# Side-chain changes in an antibody Fv against ThiS

The starting design is an antibody Fv modelled against ThiS, a sulfur carrier protein from Verrucomicrobiota. All structures and binding outcomes here come from computation rather than experiment.

Target: MSIQLNGKPHPLTAPITLSALLESLGLGGKPVVAELNGQPVLPRNFPSSQIQPGDSLEIITLAAGG

Starting design: VH: QVQLLQSGAELVRPGSSVKISCKASGYTSTYYLMHWVKQRPGQGLEWIGQIYFRRLRTHYNGNFRDKATLTADKSSSTAYMHLSSLTSEDSAVYFCARVSVLYLEETYWGQGTLVTVSA VL: DIQMTQSPASLSVSVGETVTITCRASENINKNLIWYQQKQGKSPQLLVYAADNLADGVPSRFSGSGSGTQYSLKINSLQSEDFGSYYCQHDWNIPITFGAGTKLEIK

Modelled complex:
Amino acid sequence: MSIQLNGKPHPLTAPITLSALLESLGLGGKPVVAELNGQPVLPRNFPSSQIQPGDSLEIITLAAGG
Amino acid sequence: QVQLLQSGAELVRPGSSVKISCKASGYTSTYYLMHWVKQRPGQGLEWIGQIYFRRLRTHYNGNFRDKATLTADKSSSTAYMHLSSLTSEDSAVYFCARVSVLYLEETYWGQGTLVTVSA
Amino acid sequence: DIQMTQSPASLSVSVGETVTITCRASENINKNLIWYQQKQGKSPQLLVYAADNLADGVPSRFSGSGSGTQYSLKINSLQSEDFGSYYCQHDWNIPITFGAGTKLEIK
């Protein structure tokens, strides 16, 4: 069982919060844009947003460019 | 600082349509949602729908699905709301509101557009 | 759809009093709750986000609290510039909904 993460299969057998998923990817606390099934997830909603097997998730890391 | 400038007041007849614009000045990012909100005189706030500028993806309040159509032009940072088949129930002030998908507290409101539907 | 029940509908109070406005969601919204202030003839302005975070520039006499389905906005030592209408809103899911509002009048 998996999700699509940035267009590639990523193992996931049970639901996880978006914040926990980001931590597991080394992205905890970093400014990212998250699009879950084509919808943006606001940063204040990361701790409560569930990612489930079968979901499509896109994580956009923004370069420090400022 | 982000500023949202909405198009001017509209006085229209029943059965017609209107298109309201909301232009964001300053930063050109597409990482935000533009919300549209209705407020009838002396009444509360009612969410109409949203458009995500990056994907141009829309979501609507079911009560407005046959009333409102949301579009946007990324190159001009302008959102549009088309209201069709106008009745007196559509007379209201309409607001746009920009909510960042990057920063927790960045919310900006337009000044409102008064639409008056009069026979 | 999540229904937001806001109370009271109106309130007449004197400067210096403490005011509490409540908002009940029909289901758990996990602190995804926003408070707005709207002055007559003006756009809404953000006061509180994520239930208890004060927006930049908002006086410390304002505070938000709550969890689950029950939320409150408190104004300590009310000032004359605090009159107007107050709205809660959830941003938990689609569709977004608002409370019916509280009109705060200065006695």

Residues are numbered sequentially along each chain, not by an antibody convention. The heavy chain's CDR-H2 loop faces target Glu35 and Glu58, while CDR-H1 and CDR-H3 cover a nonpolar patch that includes target Val33, Pro40, Leu42 and Leu62. The light chain meets target Arg44, Asn45 and Ser48, in a helical region. Each candidate is compared with the working design, the best so far.

## Heavy arginine 55 to glutamate

Heavy Arg55, in CDR-H2, forms salt bridges with target Glu35 and Glu58. Changing it to glutamate weakens predicted affinity, and the change is dropped. The candidate has no reliable pose, probably because a negative charge now faces two acidic side chains.

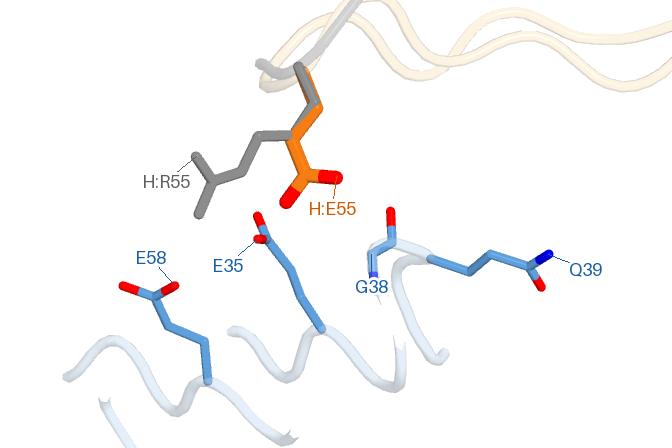
Heavy arginine 55 to glutamate, overlaid on the earlier pose near target Glu35 and Glu58, with the old side chain gray, the new one orange and target residues blue. The close-ups each come from a single predicted structure, whose polar contacts are dashed; a bond that most other predictions lack is treated as absent in the text.

## Light isoleucine 34 to glutamate

Light Ile34, in CDR-L1, only grazes target Arg44. Carrying glutamate here, the binder is expected to attach less firmly, so isoleucine stays. No dependable pose emerges. An acid near arginine looks attractive, but burying a charge at the loop's base may cost more than pairing repays.

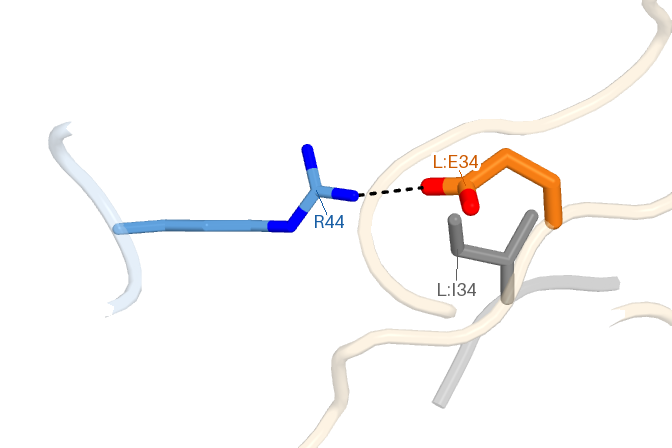
Light isoleucine 34 to glutamate, beside target Arg44.

## Heavy tyrosine 52 to glycine and serine 100 to proline, light asparagine 32 to tyrosine and alanine 50 to serine

Heavy Tyr52 hydrogen-bonds to target Glu35 and rests against it and Pro40, while light Asn32 hydrogen-bonds to target Ser48. Heavy Ser100 and light Ala50 just brush target Leu42 and Arg44, respectively. With all four changed, the modelled interface is likely worse than the working design's, and none is kept. The pose becomes uncertain. Losing the Tyr52 ring is a plausible cause, but no single change can be blamed.

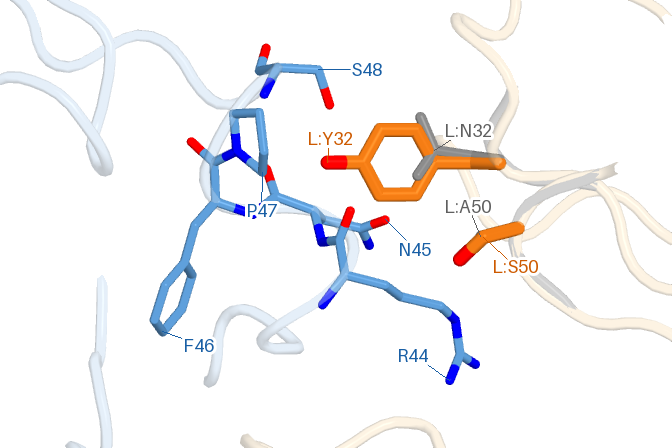
Light asparagine 32 to tyrosine and alanine 50 to serine, overlaid on the earlier pose near target Arg44, Asn45 and Ser48.

## Heavy tyrosine 31 to arginine

Heavy Tyr31, in CDR-H1, lies against target Val33 and Leu62. The predicted result of arginine is poorer binding, so tyrosine remains. The candidate cannot be placed with confidence, and a charged group presumably suits these nonpolar neighbours badly.

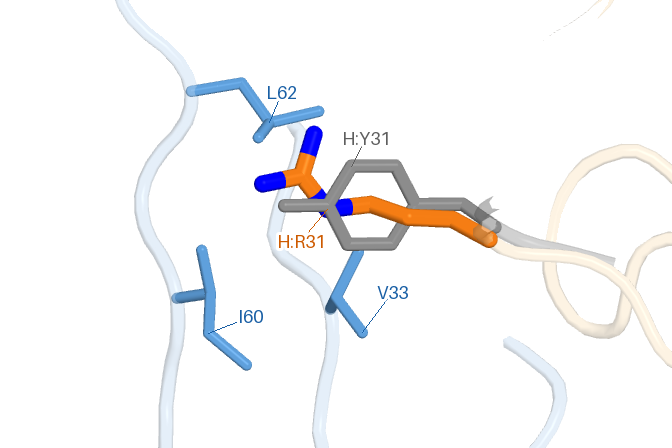
Heavy tyrosine 31 to arginine, overlaid on the earlier pose near target Val33, Ile60 and Leu62.

## Heavy arginine 54 to lysine

Heavy Arg54, in CDR-H2, forms a salt bridge with target Glu35 and leans on Ile60. Lysine is predicted to be detrimental to binding and is set aside. No trustworthy pose results. Since the charge is preserved, arginine's reach or its broad, hydrogen-bonding guanidinium group may be what matters.

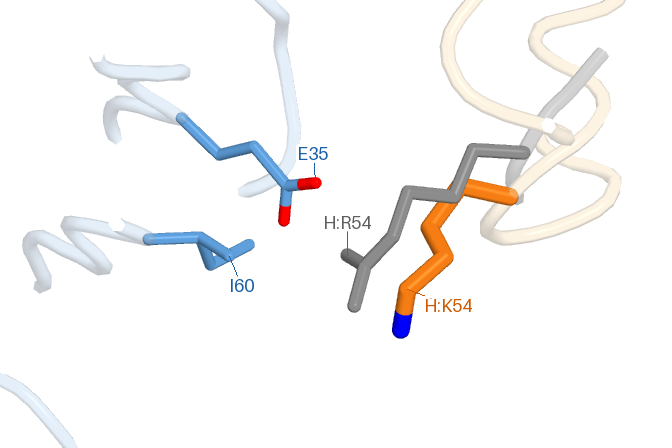
Heavy arginine 54 to lysine, near target Glu35 and Ile60.

## Light asparagine 32 to isoleucine

Light Asn32, in CDR-L1, hydrogen-bonds to target Ser48. Isoleucine lowers predicted affinity, and asparagine is retained. The candidate finds no settled pose, perhaps because a hydrocarbon side chain cannot replace that bond.

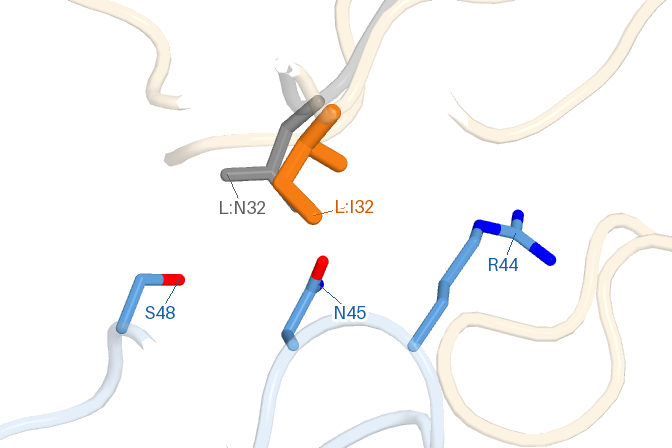
Light asparagine 32 to isoleucine, overlaid on the earlier pose near target Arg44, Asn45 and Ser48.

## Heavy leucine 33 to isoleucine

Heavy Leu33, in CDR-H1, sits against target Pro40 and Leu42. With isoleucine, the binder is expected to hold more firmly, and this candidate becomes the working design. Ile33 keeps only the Pro40 contact, so the contacts do not explain the gain.

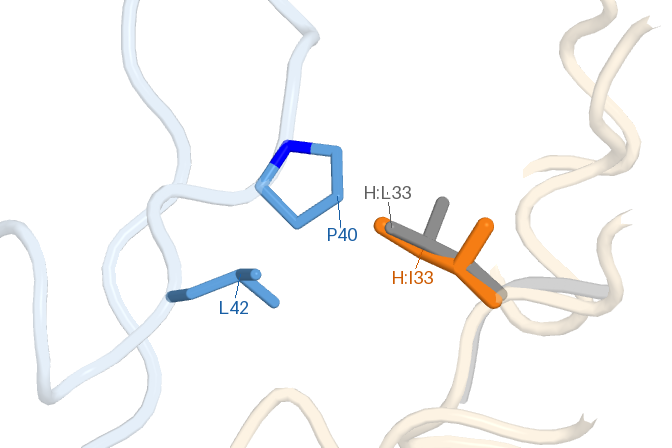
Heavy leucine 33 to isoleucine, beside target Pro40 and Leu42.

## Light aspartate 91 to lysine

Light Asp91, in CDR-L3, initially formed a salt bridge with target Arg44, but in the working design it only skims Arg44 and Leu42. With lysine, the modelled interface is far worse, and the change is discarded. No credible pose remains. Removing the acid and putting a positive charge beside Arg44 probably turns attraction into repulsion.

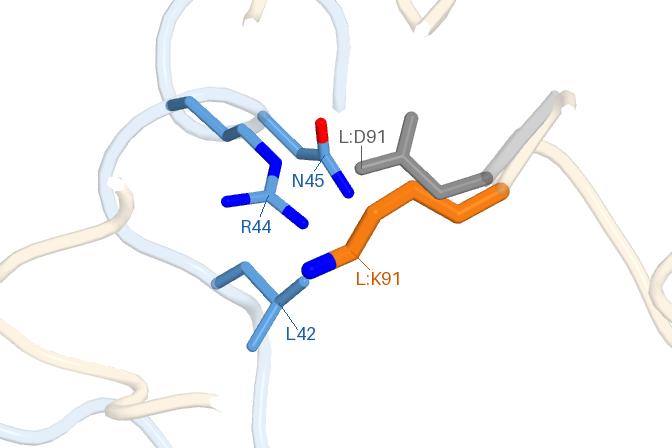
Light aspartate 91 to lysine, overlaid on the earlier pose near target Leu42, Arg44 and Asn45.

## Heavy leucine 104 to aspartate

Heavy Leu104, in CDR-H3, now makes only slight contact with target Arg44. The prediction for aspartate is improved binding, and it enters the working design. Asp104 forms a salt bridge with Arg44 and nestles against target Leu42, while heavy Arg57 regains a hydrogen bond to the backbone of target Asn37. A charge partner seems to suit Arg44 better than a loosely placed leucine.

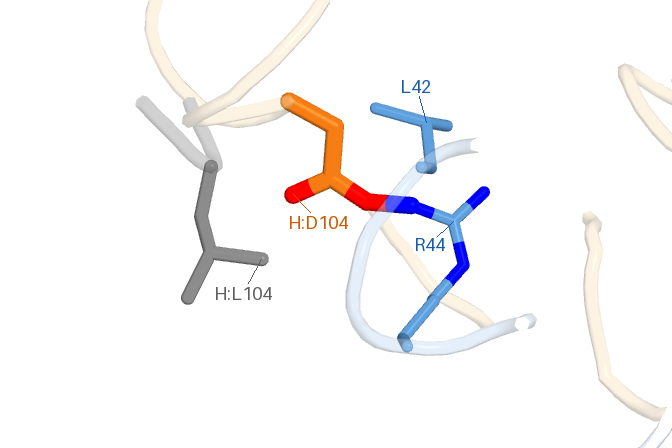
Heavy leucine 104 to aspartate, with the old binder overlaid on the new pose near target Leu42 and Arg44.

## Heavy tyrosine 31 to aspartate

Heavy Tyr31 still covers target Val33 and Leu62. Aspartate is predicted to be strongly detrimental to binding, so tyrosine stays. Asp31 scarcely reaches Val33, and the pose shifts. Heavy Arg54, Arg57 and His59 lose their polar links to target Glu35, Asn37 and Gln39, respectively. With both charges now faring badly, this position appears to need a nonpolar surface.

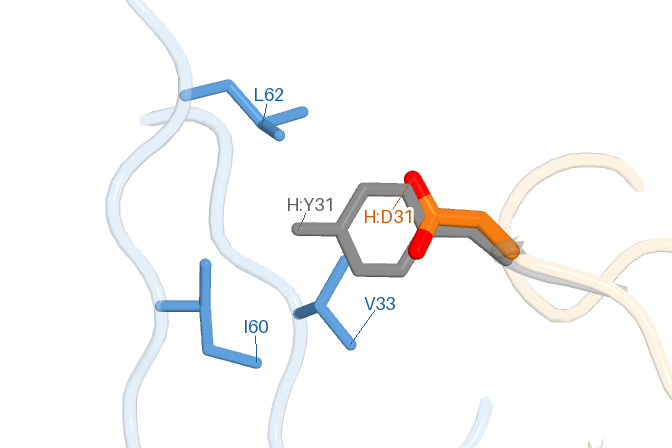
Heavy tyrosine 31 to aspartate, near target Val33, Ile60 and Leu62.

## Heavy serine 100 to glycine

Heavy Ser100, in CDR-H3, has only a glancing contact with target Leu42. Glycine sharply weakens predicted affinity and is not kept. The pose is no longer well defined. So faint a contact cannot explain this, but serine may help shape the loop, which glycine would loosen.

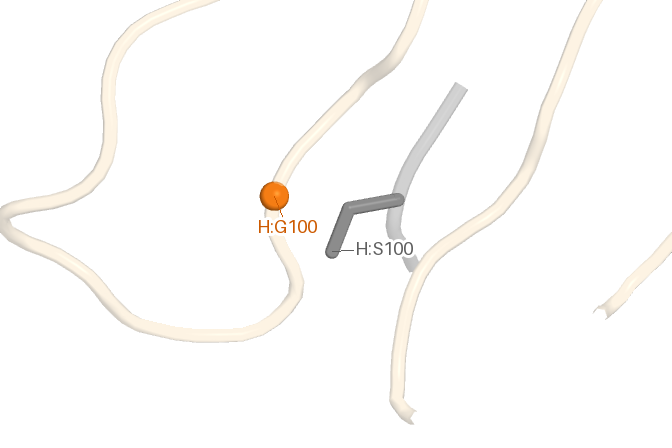
Heavy serine 100 to glycine, with no target residue close enough to be drawn.

## Light isoleucine 94 to phenylalanine

Light Ile94, in CDR-L3, hardly meets target Gln39. Carrying phenylalanine, the binder is expected to attach more firmly, and the change is carried forward. The ring settles against Gln39, and heavy Leu102, Tyr103 and Asp104 gain contacts with target Val32, Pro31 and Pro43, respectively.

The Asp104 salt bridge disappears, as do heavy Arg54's contact with target Ile60 and light Asn30's hydrogen bond to target Ser48. Broader packing apparently outweighs these losses.

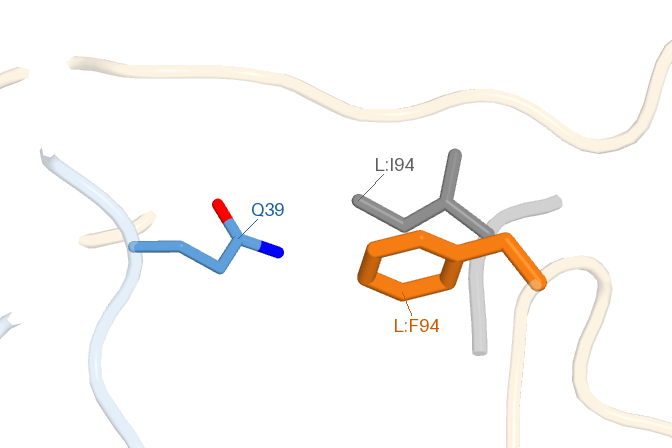
Light isoleucine 94 to phenylalanine, beside target Gln39.

## Heavy arginine 57 to asparagine and threonine 107 to glutamate, light asparagine 30 to phenylalanine and isoleucine 96 to tyrosine

Heavy Arg57, in CDR-H2, hydrogen-bonds to the backbone of target Asn37 and Gly38 and lies along Gly38. Light Asn30 brushes target Ser48, while heavy Thr107 and light Ile96 have no consistent target contact. With these four changes, the modelled interface is likely better than the working design's, and all are adopted.

Asn57 keeps the Gly38 hydrogen bond, Glu107 grazes target Arg44, Phe30 grazes Ser48, and Tyr96 makes no lasting contact. Heavy Arg54 gains packing against target Glu35. Another acid near Arg44 might help, but the credit cannot be assigned to one change.

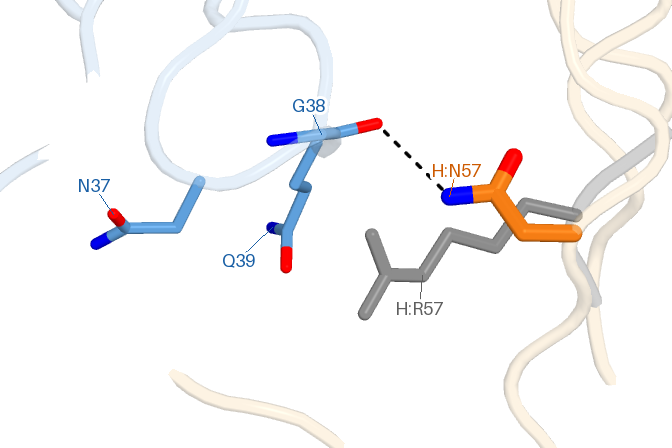
Heavy arginine 57 to asparagine, near target Asn37, Gly38 and Gln39.

## Heavy tyrosine 31 to leucine

Heavy Tyr31 now spans target Val33, Ile60 and Leu62. With leucine, predicted binding is essentially unaffected, and the working design keeps tyrosine. Leu31 contacts only Val33, and heavy Val101 loses touch with target Leu42. Set beside arginine and aspartate, this suggests that nonpolar character matters more here than the ring itself.

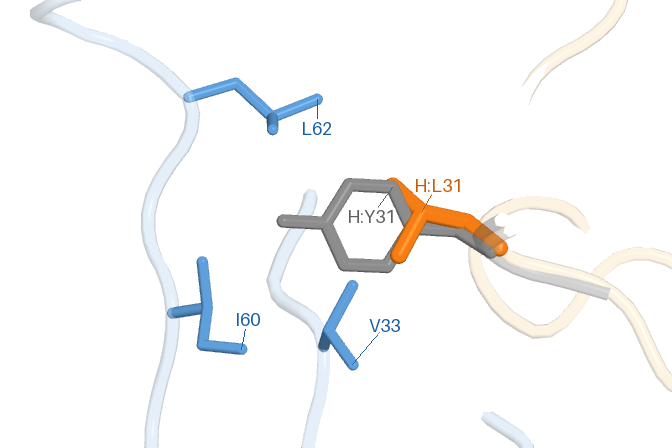
Heavy tyrosine 31 to leucine, near target Val33, Ile60 and Leu62.

## Light aspartate 91 to asparagine

Light Asp91 at this stage forms a salt bridge with target Arg44 and a hydrogen bond to Asn45. Asparagine is predicted to be highly detrimental to binding and is rejected. Asn91 only skims target Leu42, Arg44 and Asn45. Light Asn32 loses its bond to Ser48, and light Ile34 and Tyr49 lose contact with Arg44. Heavy Asp104 regains its salt bridge without making up the loss. Because asparagine is so similar in shape, the negative charge is probably the key, consistent with the lysine result.

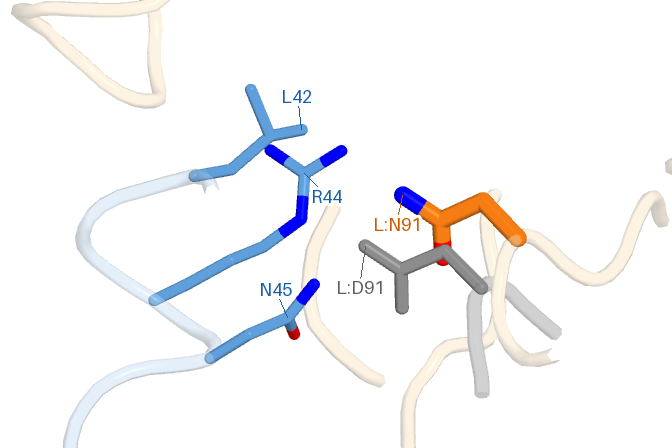
Light aspartate 91 to asparagine, near target Leu42, Arg44 and Asn45.

## The resulting design

The best design overall carries heavy Ile33, Asn57, Asp104 and Glu107 with light Phe30, Phe94 and Tyr96. Its modelled interface is confidently placed, and it is predicted to bind far better than the start.

Final design: VH: QVQLLQSGAELVRPGSSVKISCKASGYTSTYYIMHWVKQRPGQGLEWIGQIYFRRLNTHYNGNFRDKATLTADKSSSTAYMHLSSLTSEDSAVYFCARVSVLYDEEEYWGQGTLVTVSA VL: DIQMTQSPASLSVSVGETVTITCRASENIFKNLIWYQQKQGKSPQLLVYAADNLADGVPSRFSGSGSGTQYSLKINSLQSEDFGSYYCQHDWNFPYTFGAGTKLEIK

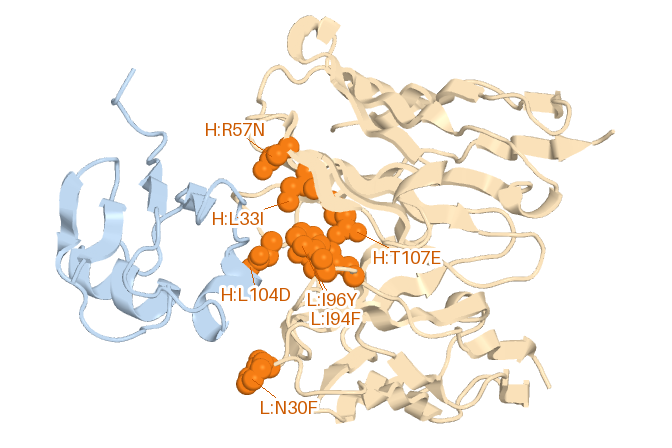
The final complex, with the target pale blue, the binder pale orange and side chains that differ from the start as orange spheres.

## What ThiS wants from a binder

The predictions favor acidic partners around target Arg44, above all light Asp91. Aspartate also suits heavy 104, although it ends up bonding to the backbone of Arg44 instead of forming a salt bridge. Nearby, they favor a nonpolar side chain at light 34 and asparagine at light 32, which hydrogen-bonds to target Asn45 and Ser48.

At target Glu35, they favor arginines at heavy 54 and 55, with heavy Tyr52 alongside. The nonpolar patch calls for tyrosine or leucine at heavy 31 and isoleucine at heavy 33, while heavy Val101 and Leu102 supply further packing. Target Gln39 suits a phenylalanine ring at light 94.

The predictions argue against charge at heavy 31, an acid at heavy 55 or light 34, isoleucine at light 32, glycine at heavy 100, and loss of the negative charge at light 91. Even a conservative change, such as lysine at heavy 54, can cost predicted affinity.